Scientist: An arginine on one of the target's helices offers a positive charge beside an exposed strand edge. The target is a Roadblock/LAMTOR2 domain-containing protein from a Latescibacteria bacterium, and the binder is a 73-residue minibinder.

Target sequence: MEALEKALDILRNEAEAEGSMIVGRDGLTLSQVGAIGDVESIGALASNSLRSPQSLGEQLGNGGLVQVLMQFERGVVVVEPLTEDYVLVMVAGEDANIGMMRYALRKHKVDLIEALT

Starting binder: SEVYDIDDLTLEEIKELAKQAGISVFADDDGNLYGVDEDNVEYDSVDVYIDDDGDLVIVFRSDGATVILFYEL

Predicted structure:
Amino acid sequence: MEALEKALDILRNEAEAEGSMIVGRDGLTLSQVGAIGDVESIGALASNSLRSPQSLGEQLGNGGLVQVLMQFERGVVVVEPLTEDYVLVMVAGEDANIGMMRYALRKHKVDLIEALT
Amino acid sequence: SEVYDIDDLTLEEIKELAKQAGISVFADDDGNLYGVDEDNVEYDSVDVYIDDDGDLVIVFRSDGATVILFYEL
Repeated sequence: MEALEKALDILRNEAEAEGSMIVGRDGLTLSQVGAIGDVESIGALASNSLRSPQSLGEQLGNGGLVQVLMQFERGVVVVEPLTEDYVLVMVAGEDANIGMMRYALRKHKVDLIEALT
Repeated sequence: SEVYDIDDLTLEEIKELAKQAGISVFADDDGNLYGVDEDNVEYDSVDVYIDDDGDLVIVFRSDGATVILFYEL
């Protein structure tokens, strides 16, 4: 198992998320673990948040946007810039604990960034 | 990081922060804030606060979704 997949799966388990993936600025999935559901549907949701890979990394983002969290009746999607080139997407169900997801992300972000470099 | 007083945050600063996530912020005729994203989804409720971790939080609510933006100060 590659170090990136391992770190991504550790994060998913600690966040109690259904799936997690790293998406490049080119729109291609670099790594994915767990259940993301319909990739096309998640791509559309992530594209709304990642419509800004250019925006998140290149706009007036000098203020340090750390995370976008989208809460729906049936689940939660978290999008977090990791580097200039990569964004983390994490998907959880309707029983998601947002605080735990944010804590797990904060705990493991450095390991993910190191695995990407 | 410094403690950031929410009373020092201007509407123009809120607009700039939300734009980082692709959301345009407006004021209605009553002075209440709302957001519109790049897919023209309208968020008729906007809350801004500092959370317990010291992050600036902007919450956009609509009928079917809530978008929460976190900024490290």

How do they meet?

Colleague: Every structure and outcome here is a computed prediction, untested by experiment. The binder's fifth strand pairs through its backbone with the target's stretch from G64 to Q71. Binder D51 and D55 form salt bridges with that arginine, target R102, and binder D53 with target R106.

Scientist: What does the binder mutant E38K/D55L/Y71I do?

Colleague: It is predicted to bind about as tightly as the start, which remains the parent sequence. Binder Y71 lies against target G64 and L65, whereas isoleucine only grazes that loop. Leucine at 55 cannot form a salt bridge, and binder D51 also loses target R102. Binder Q20 gains contact with target L56, which may compensate.

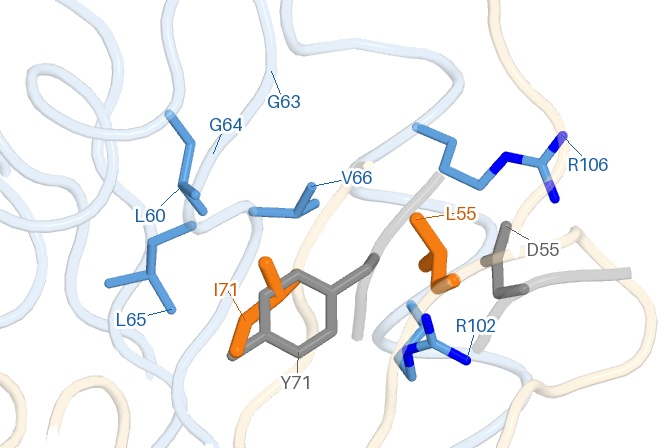
Y71I and D55L near target G64, L65 and R102, with old side chains gray, new ones orange and target residues blue. Dashes in these pictures mark polar contacts in a single prediction; the text counts only contacts that most of the models share.

Scientist: And A21F/Y71N?

Colleague: This mutant is predicted to bind much more weakly, with no reliable placement on the target. A21, in the binder's first helix, just reaches target L65 and V68. Phenylalanine may crowd that spot, while polar asparagine at 71 offers little to cover target L65.

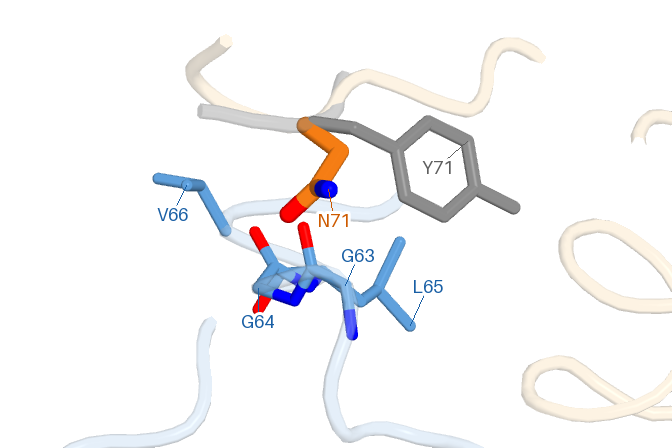
Y71N laid onto the earlier pose, beside target G64 and L65.

Scientist: What about G22N/Y71F?

Colleague: It is predicted to bind more tightly and becomes the parent sequence. F71 covers target G64 and L65 as tyrosine does, and binder loop position 22 shifts its light touch from target S52 to R51. A ring without a hydroxyl may suit this nonpolar patch, but either mutation could be responsible.

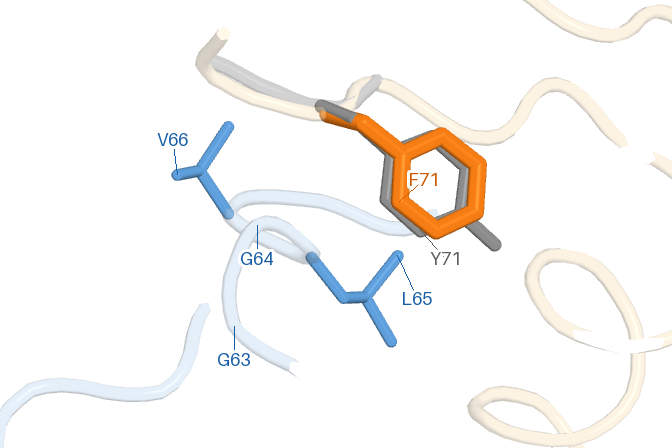
Y71F beside target G64 and L65.

Scientist: How does Q20H/E38Q/E72M fare?

Colleague: It is predicted to bind far more weakly, and its position is uncertain. In the parent sequence, binder Q20 rests against target Q59 and L65 and hydrogen-bonds to the latter's backbone, which a shorter, stiffer histidine may not manage. Binder E72 pairs with target G64 and E38 skims target N48, so the cause is unresolved.

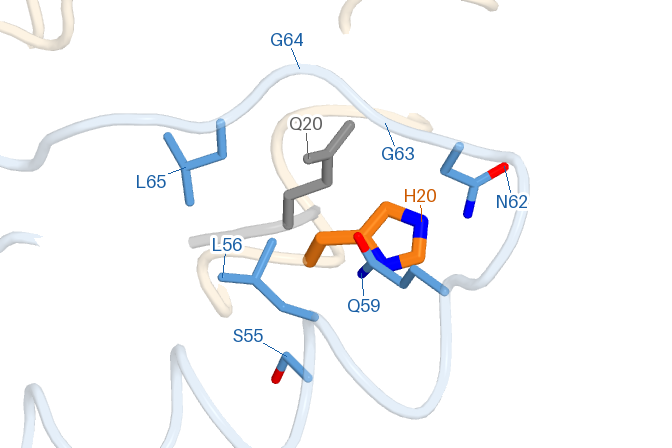
Q20H laid onto the earlier pose, near target Q59 and L65.

Scientist: What happens with K19N/F71L?

Colleague: The mutant is predicted to bind more weakly. Binder position 19 has no steady contact either way. Leucine at 71 keeps target G64 and L65 and adds L56, but binder D53 loses its salt bridge to target R102. A flat ring may fit the loop better, though the mutations aren't separated.

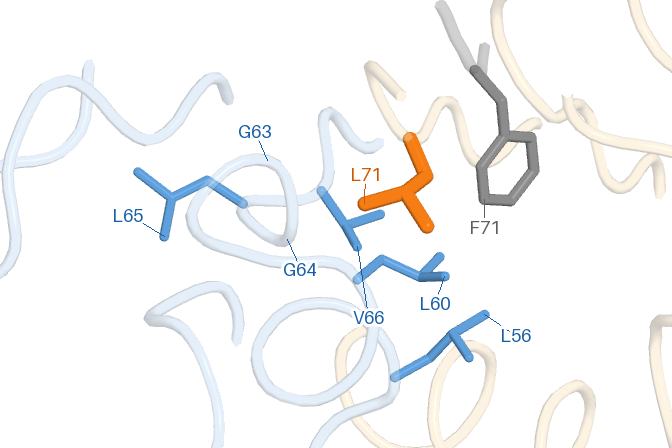
F71L among target L56, G64 and L65.

Scientist: And F71N/E72A?

Colleague: It is predicted to bind much more weakly, without a dependable binding mode. Binder F71's cover over target G64 and L65 gives way to a small amide, plausibly a poor partner for leucine. Alanine at 72 could in principle keep the backbone bond to target G64, but its effect isn't isolated.

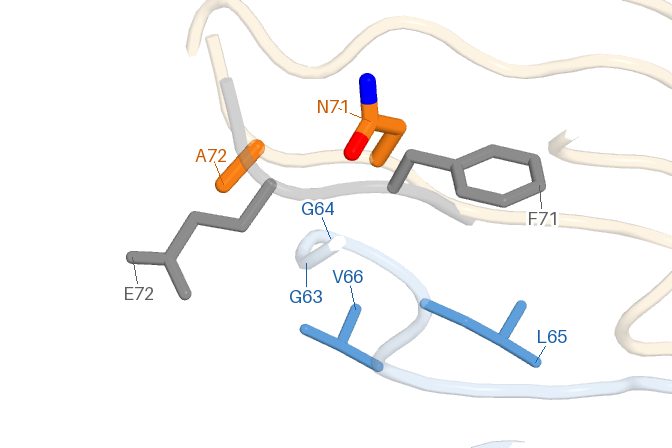
F71N and E72A laid onto the earlier pose, along target G63 to V66.

Scientist: What does D51E/D53E change?

Colleague: Predicted binding is essentially unchanged, so the parent sequence stays. Both binder side chains lengthen and keep their charge. E51 still pairs with target R102, but E53 loses aspartate's salt bridges to target R102 and R106, suggesting those contribute little.

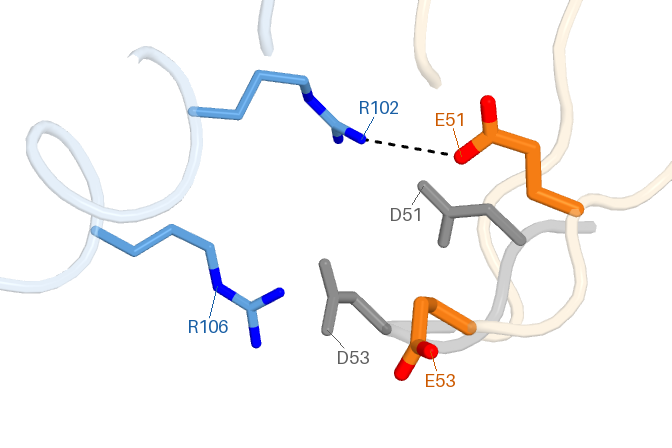
D51E and D53E with target R102 and R106.

Scientist: How about A65E/E72D?

Colleague: That mutant is predicted to bind far more weakly and has no trustworthy placement. Binder A65 sits against target F72, where a charged glutamate may be costly to bury. Binder E72 bonds to target G64 through its backbone, and aspartate generally favors an extended backbone less. Either could matter.

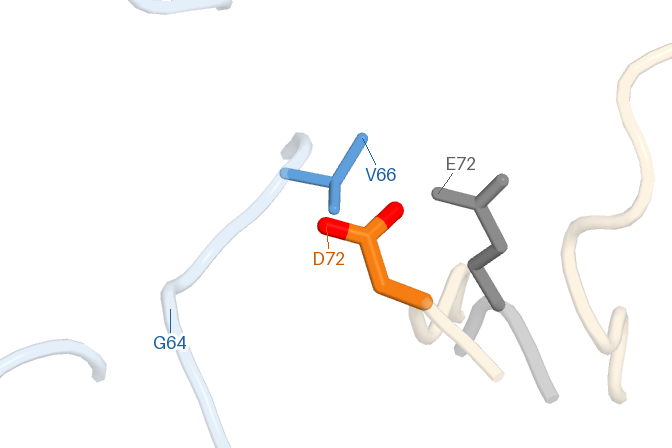
E72D near target G64 and V66.

Scientist: And D8E/I68T?

Colleague: It is predicted to bind more tightly and takes over as the parent sequence. Binder position 8 stays off the interface. Threonine, branched and suited to strands like isoleucine, keeps both the backbone bonding and the side-chain contact with target L69. Binder D51 and D53 lose their salt bridges to target R102, so the contacts don't explain the gain.

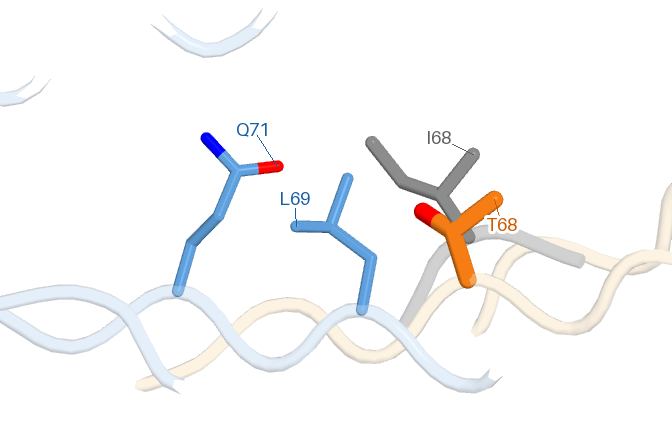
I68T beside target L69 and Q71.

Scientist: What comes of E16K/A21Y?

Colleague: It is predicted to bind much more weakly. Binder position 16 makes no steady contact. Tyrosine at 21 presses against target S49 and L65, which alanine only brushes, but binder Q20 loses its hold on target L65, and binder N22 its hydrogen bond to target N48's backbone. The large ring probably displaces its neighbors.

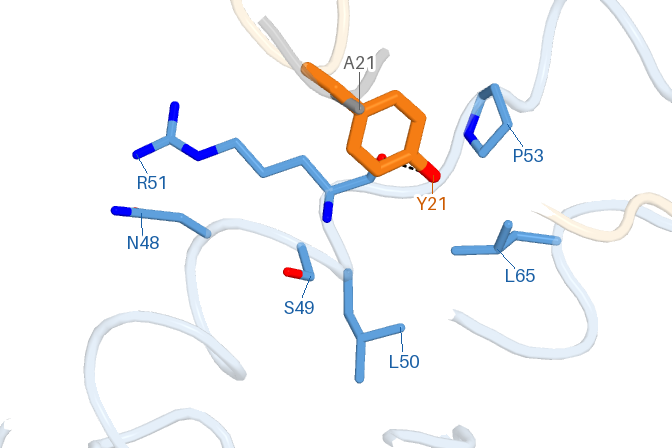
A21Y near target S49 and L65, with the old binder laid onto the new pose.

Scientist: What about E38K/F70Y?

Colleague: This one is predicted to bind far more weakly, with no clear binding mode. Binder F70 pairs with the backbone of target V66 and Q67, and lies against target Q67 and R102. An added hydroxyl may not fit there. E38K, near target N48, also appears in a mutant with unchanged predicted binding, which casts suspicion on F70Y without proving it.

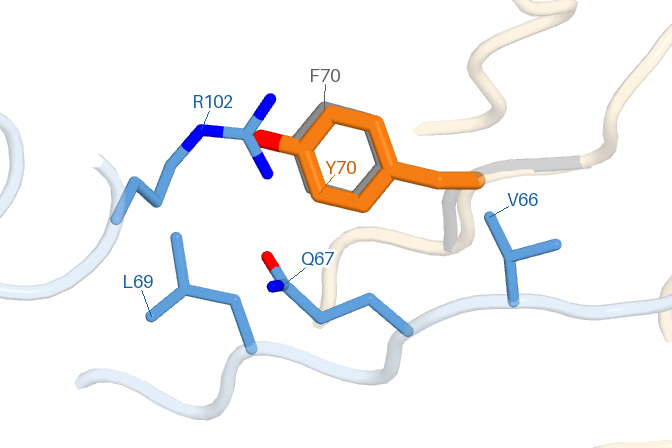
F70Y laid onto the earlier pose, near target Q67 and R102.

Scientist: And V67N/E72R?

Colleague: It is predicted to bind much more weakly, and where it sits is unclear. Binder V67 meets target M70, and asparagine is both more polar and a poorer strand former. Binder E72 pairs with the backbone of target G63 and G64. Arginine reverses its charge, perhaps unfavorably near target R106.

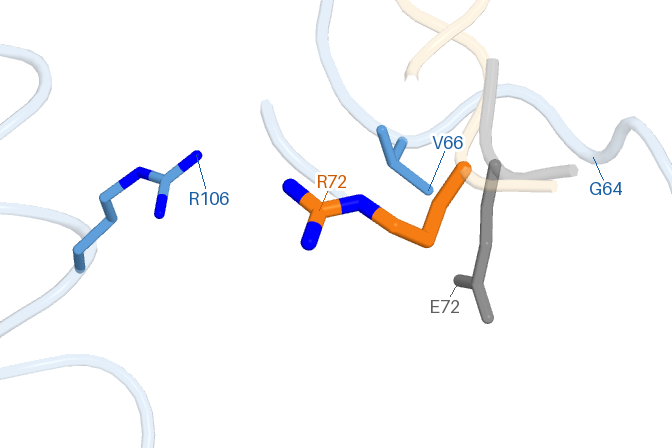
E72R laid onto the earlier pose, with target G64, V66 and R106.

Scientist: How does A21D/D37S/L73R do?

Colleague: It is predicted to bind more weakly. The binder shifts, with D21 against target L56, away from alanine's spot by target S49 and L65. Binder Y4 and I6 gain backbone bonds along target Q59 to G61, but binder Q20 and N22 lose theirs to target L65 and N48. Binder S37 makes no steady contact and R73 only skims target N62, so the charge at 21 may drive the shift.

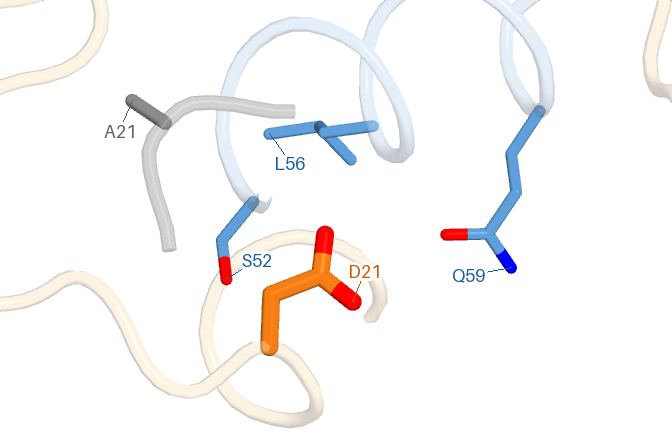
A21D near target S52, L56 and Q59, with the old binder laid onto the new pose.

Scientist: What does N32D/D55Y/L73N do?

Colleague: The mutant is predicted to bind more tightly and is carried forward as the parent sequence. Binder D55, on the fourth strand, has no steady partner by now, whereas tyrosine reaches target V66, plausibly shielding its nonpolar surface. Binder L17 and Q20 also gain contacts with target G63. Binder D32 stays off the interface and N73 grazes target N62, but no mutation is isolated.

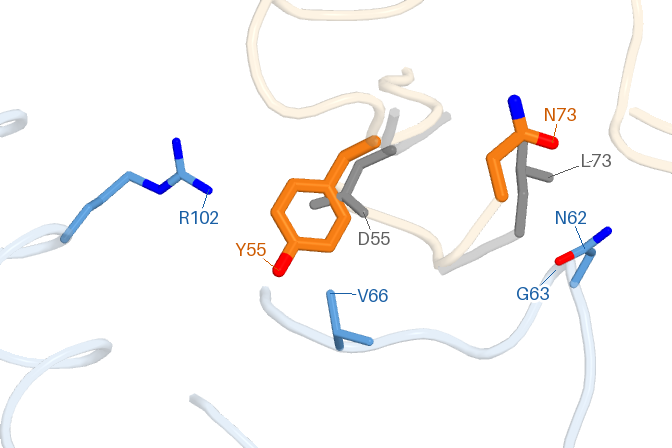
D55Y and L73N with target N62, G63, V66 and R102.

Scientist: And E16A/K19A?

Colleague: It is predicted to bind about as tightly, and isn't kept. Neither binder helix position contacts the target steadily before or after, and alanine suits a helix.

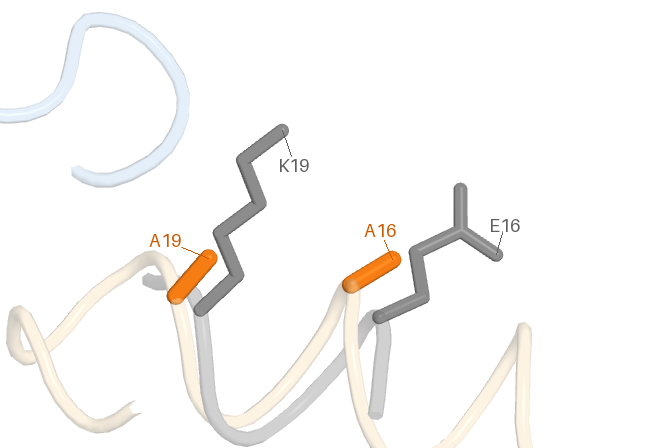
E16A and K19A, with no target residue close enough to be drawn.

Scientist: What about E2K/D39N?

Colleague: Predicted binding holds level, so the parent sequence stands. Binder position 2 keeps its backbone hydrogen bond to target N62 despite the charge reversal, and position 39 has no steady contact. Binder Q20 gains a hydrogen bond to target Q59, without evident benefit.

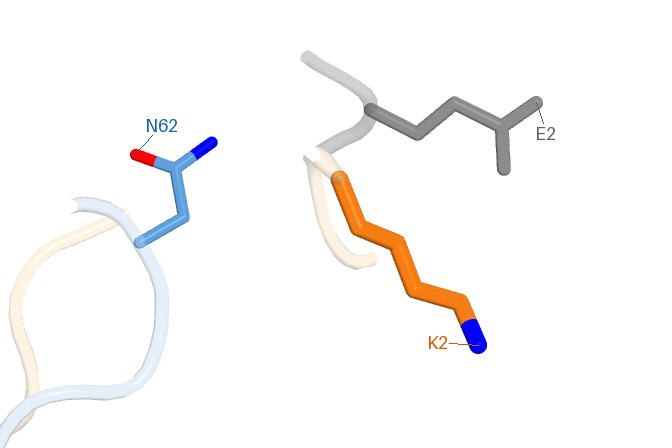
E2K beside target N62.

Scientist: And K19A/A27Q?

Colleague: It is predicted to bind much as the parent sequence does, and isn't adopted. Binder A19 just reaches target S52, while position 27, on the first strand, stays clear of the target.

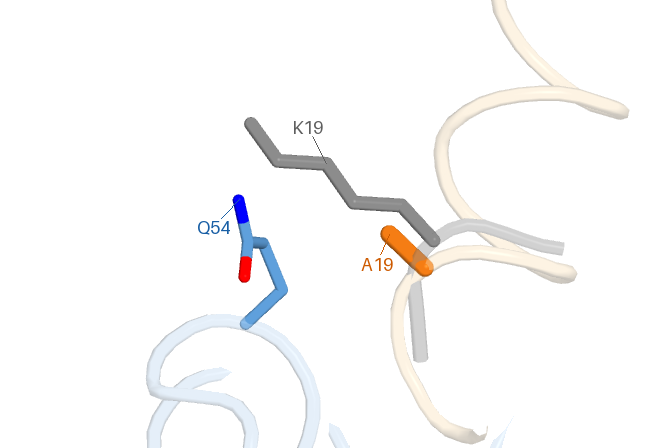
K19A near target Q54.

Scientist: Which design comes out best overall?

Colleague: The one carrying D8E/G22N/N32D/D55Y/I68T/Y71F/L73N. It is predicted to bind much more tightly than the start, with a confidently modelled interface.

Final binder: SEVYDIDELTLEEIKELAKQANISVFADDDGDLYGVDEDNVEYDSVDVYIDDDGYLVIVFRSDGATVTLFFEN

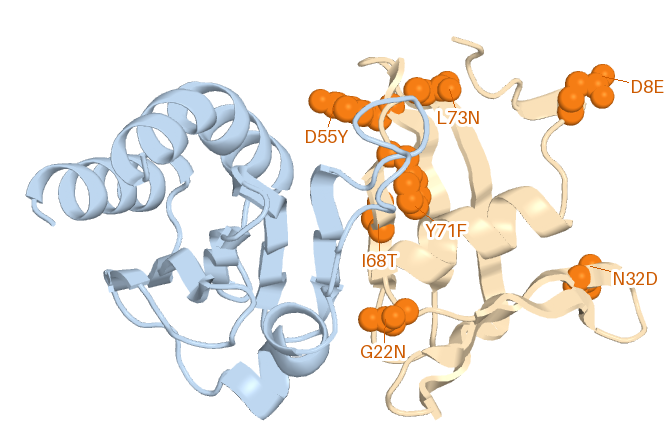
The final complex, with the target pale blue, the binder pale orange and side chains that differ from the start as orange spheres.

Scientist: So what does this target want from a binder?

Colleague: The predictions favor a strand, binder 66 to 72, paired with the target's edge from G63 to Q71. They favor binder alanine at 65 against target F72, valine at 67 against target M70, threonine or isoleucine at 68 by target L69, and phenylalanines at 70, by target Q67 and R102, and at 71, over target G64 and L65. Around that strand, they favor tyrosine at 55 over target V66, glutamine at 20 bonding to the target's loop backbone, asparagine at 22 by target S49, and a small residue at 21. Salt bridges to target R102 look dispensable, while binder D53 retains one to target R106.

They disfavor bulk or charge at binder 21, asparagine at 67 or 71, tyrosine at 70, glutamate at 65, histidine at 20, and replacing E72, although its backbone contacts don't explain why. Since mutations always come in combination, each of these preferences is an inference.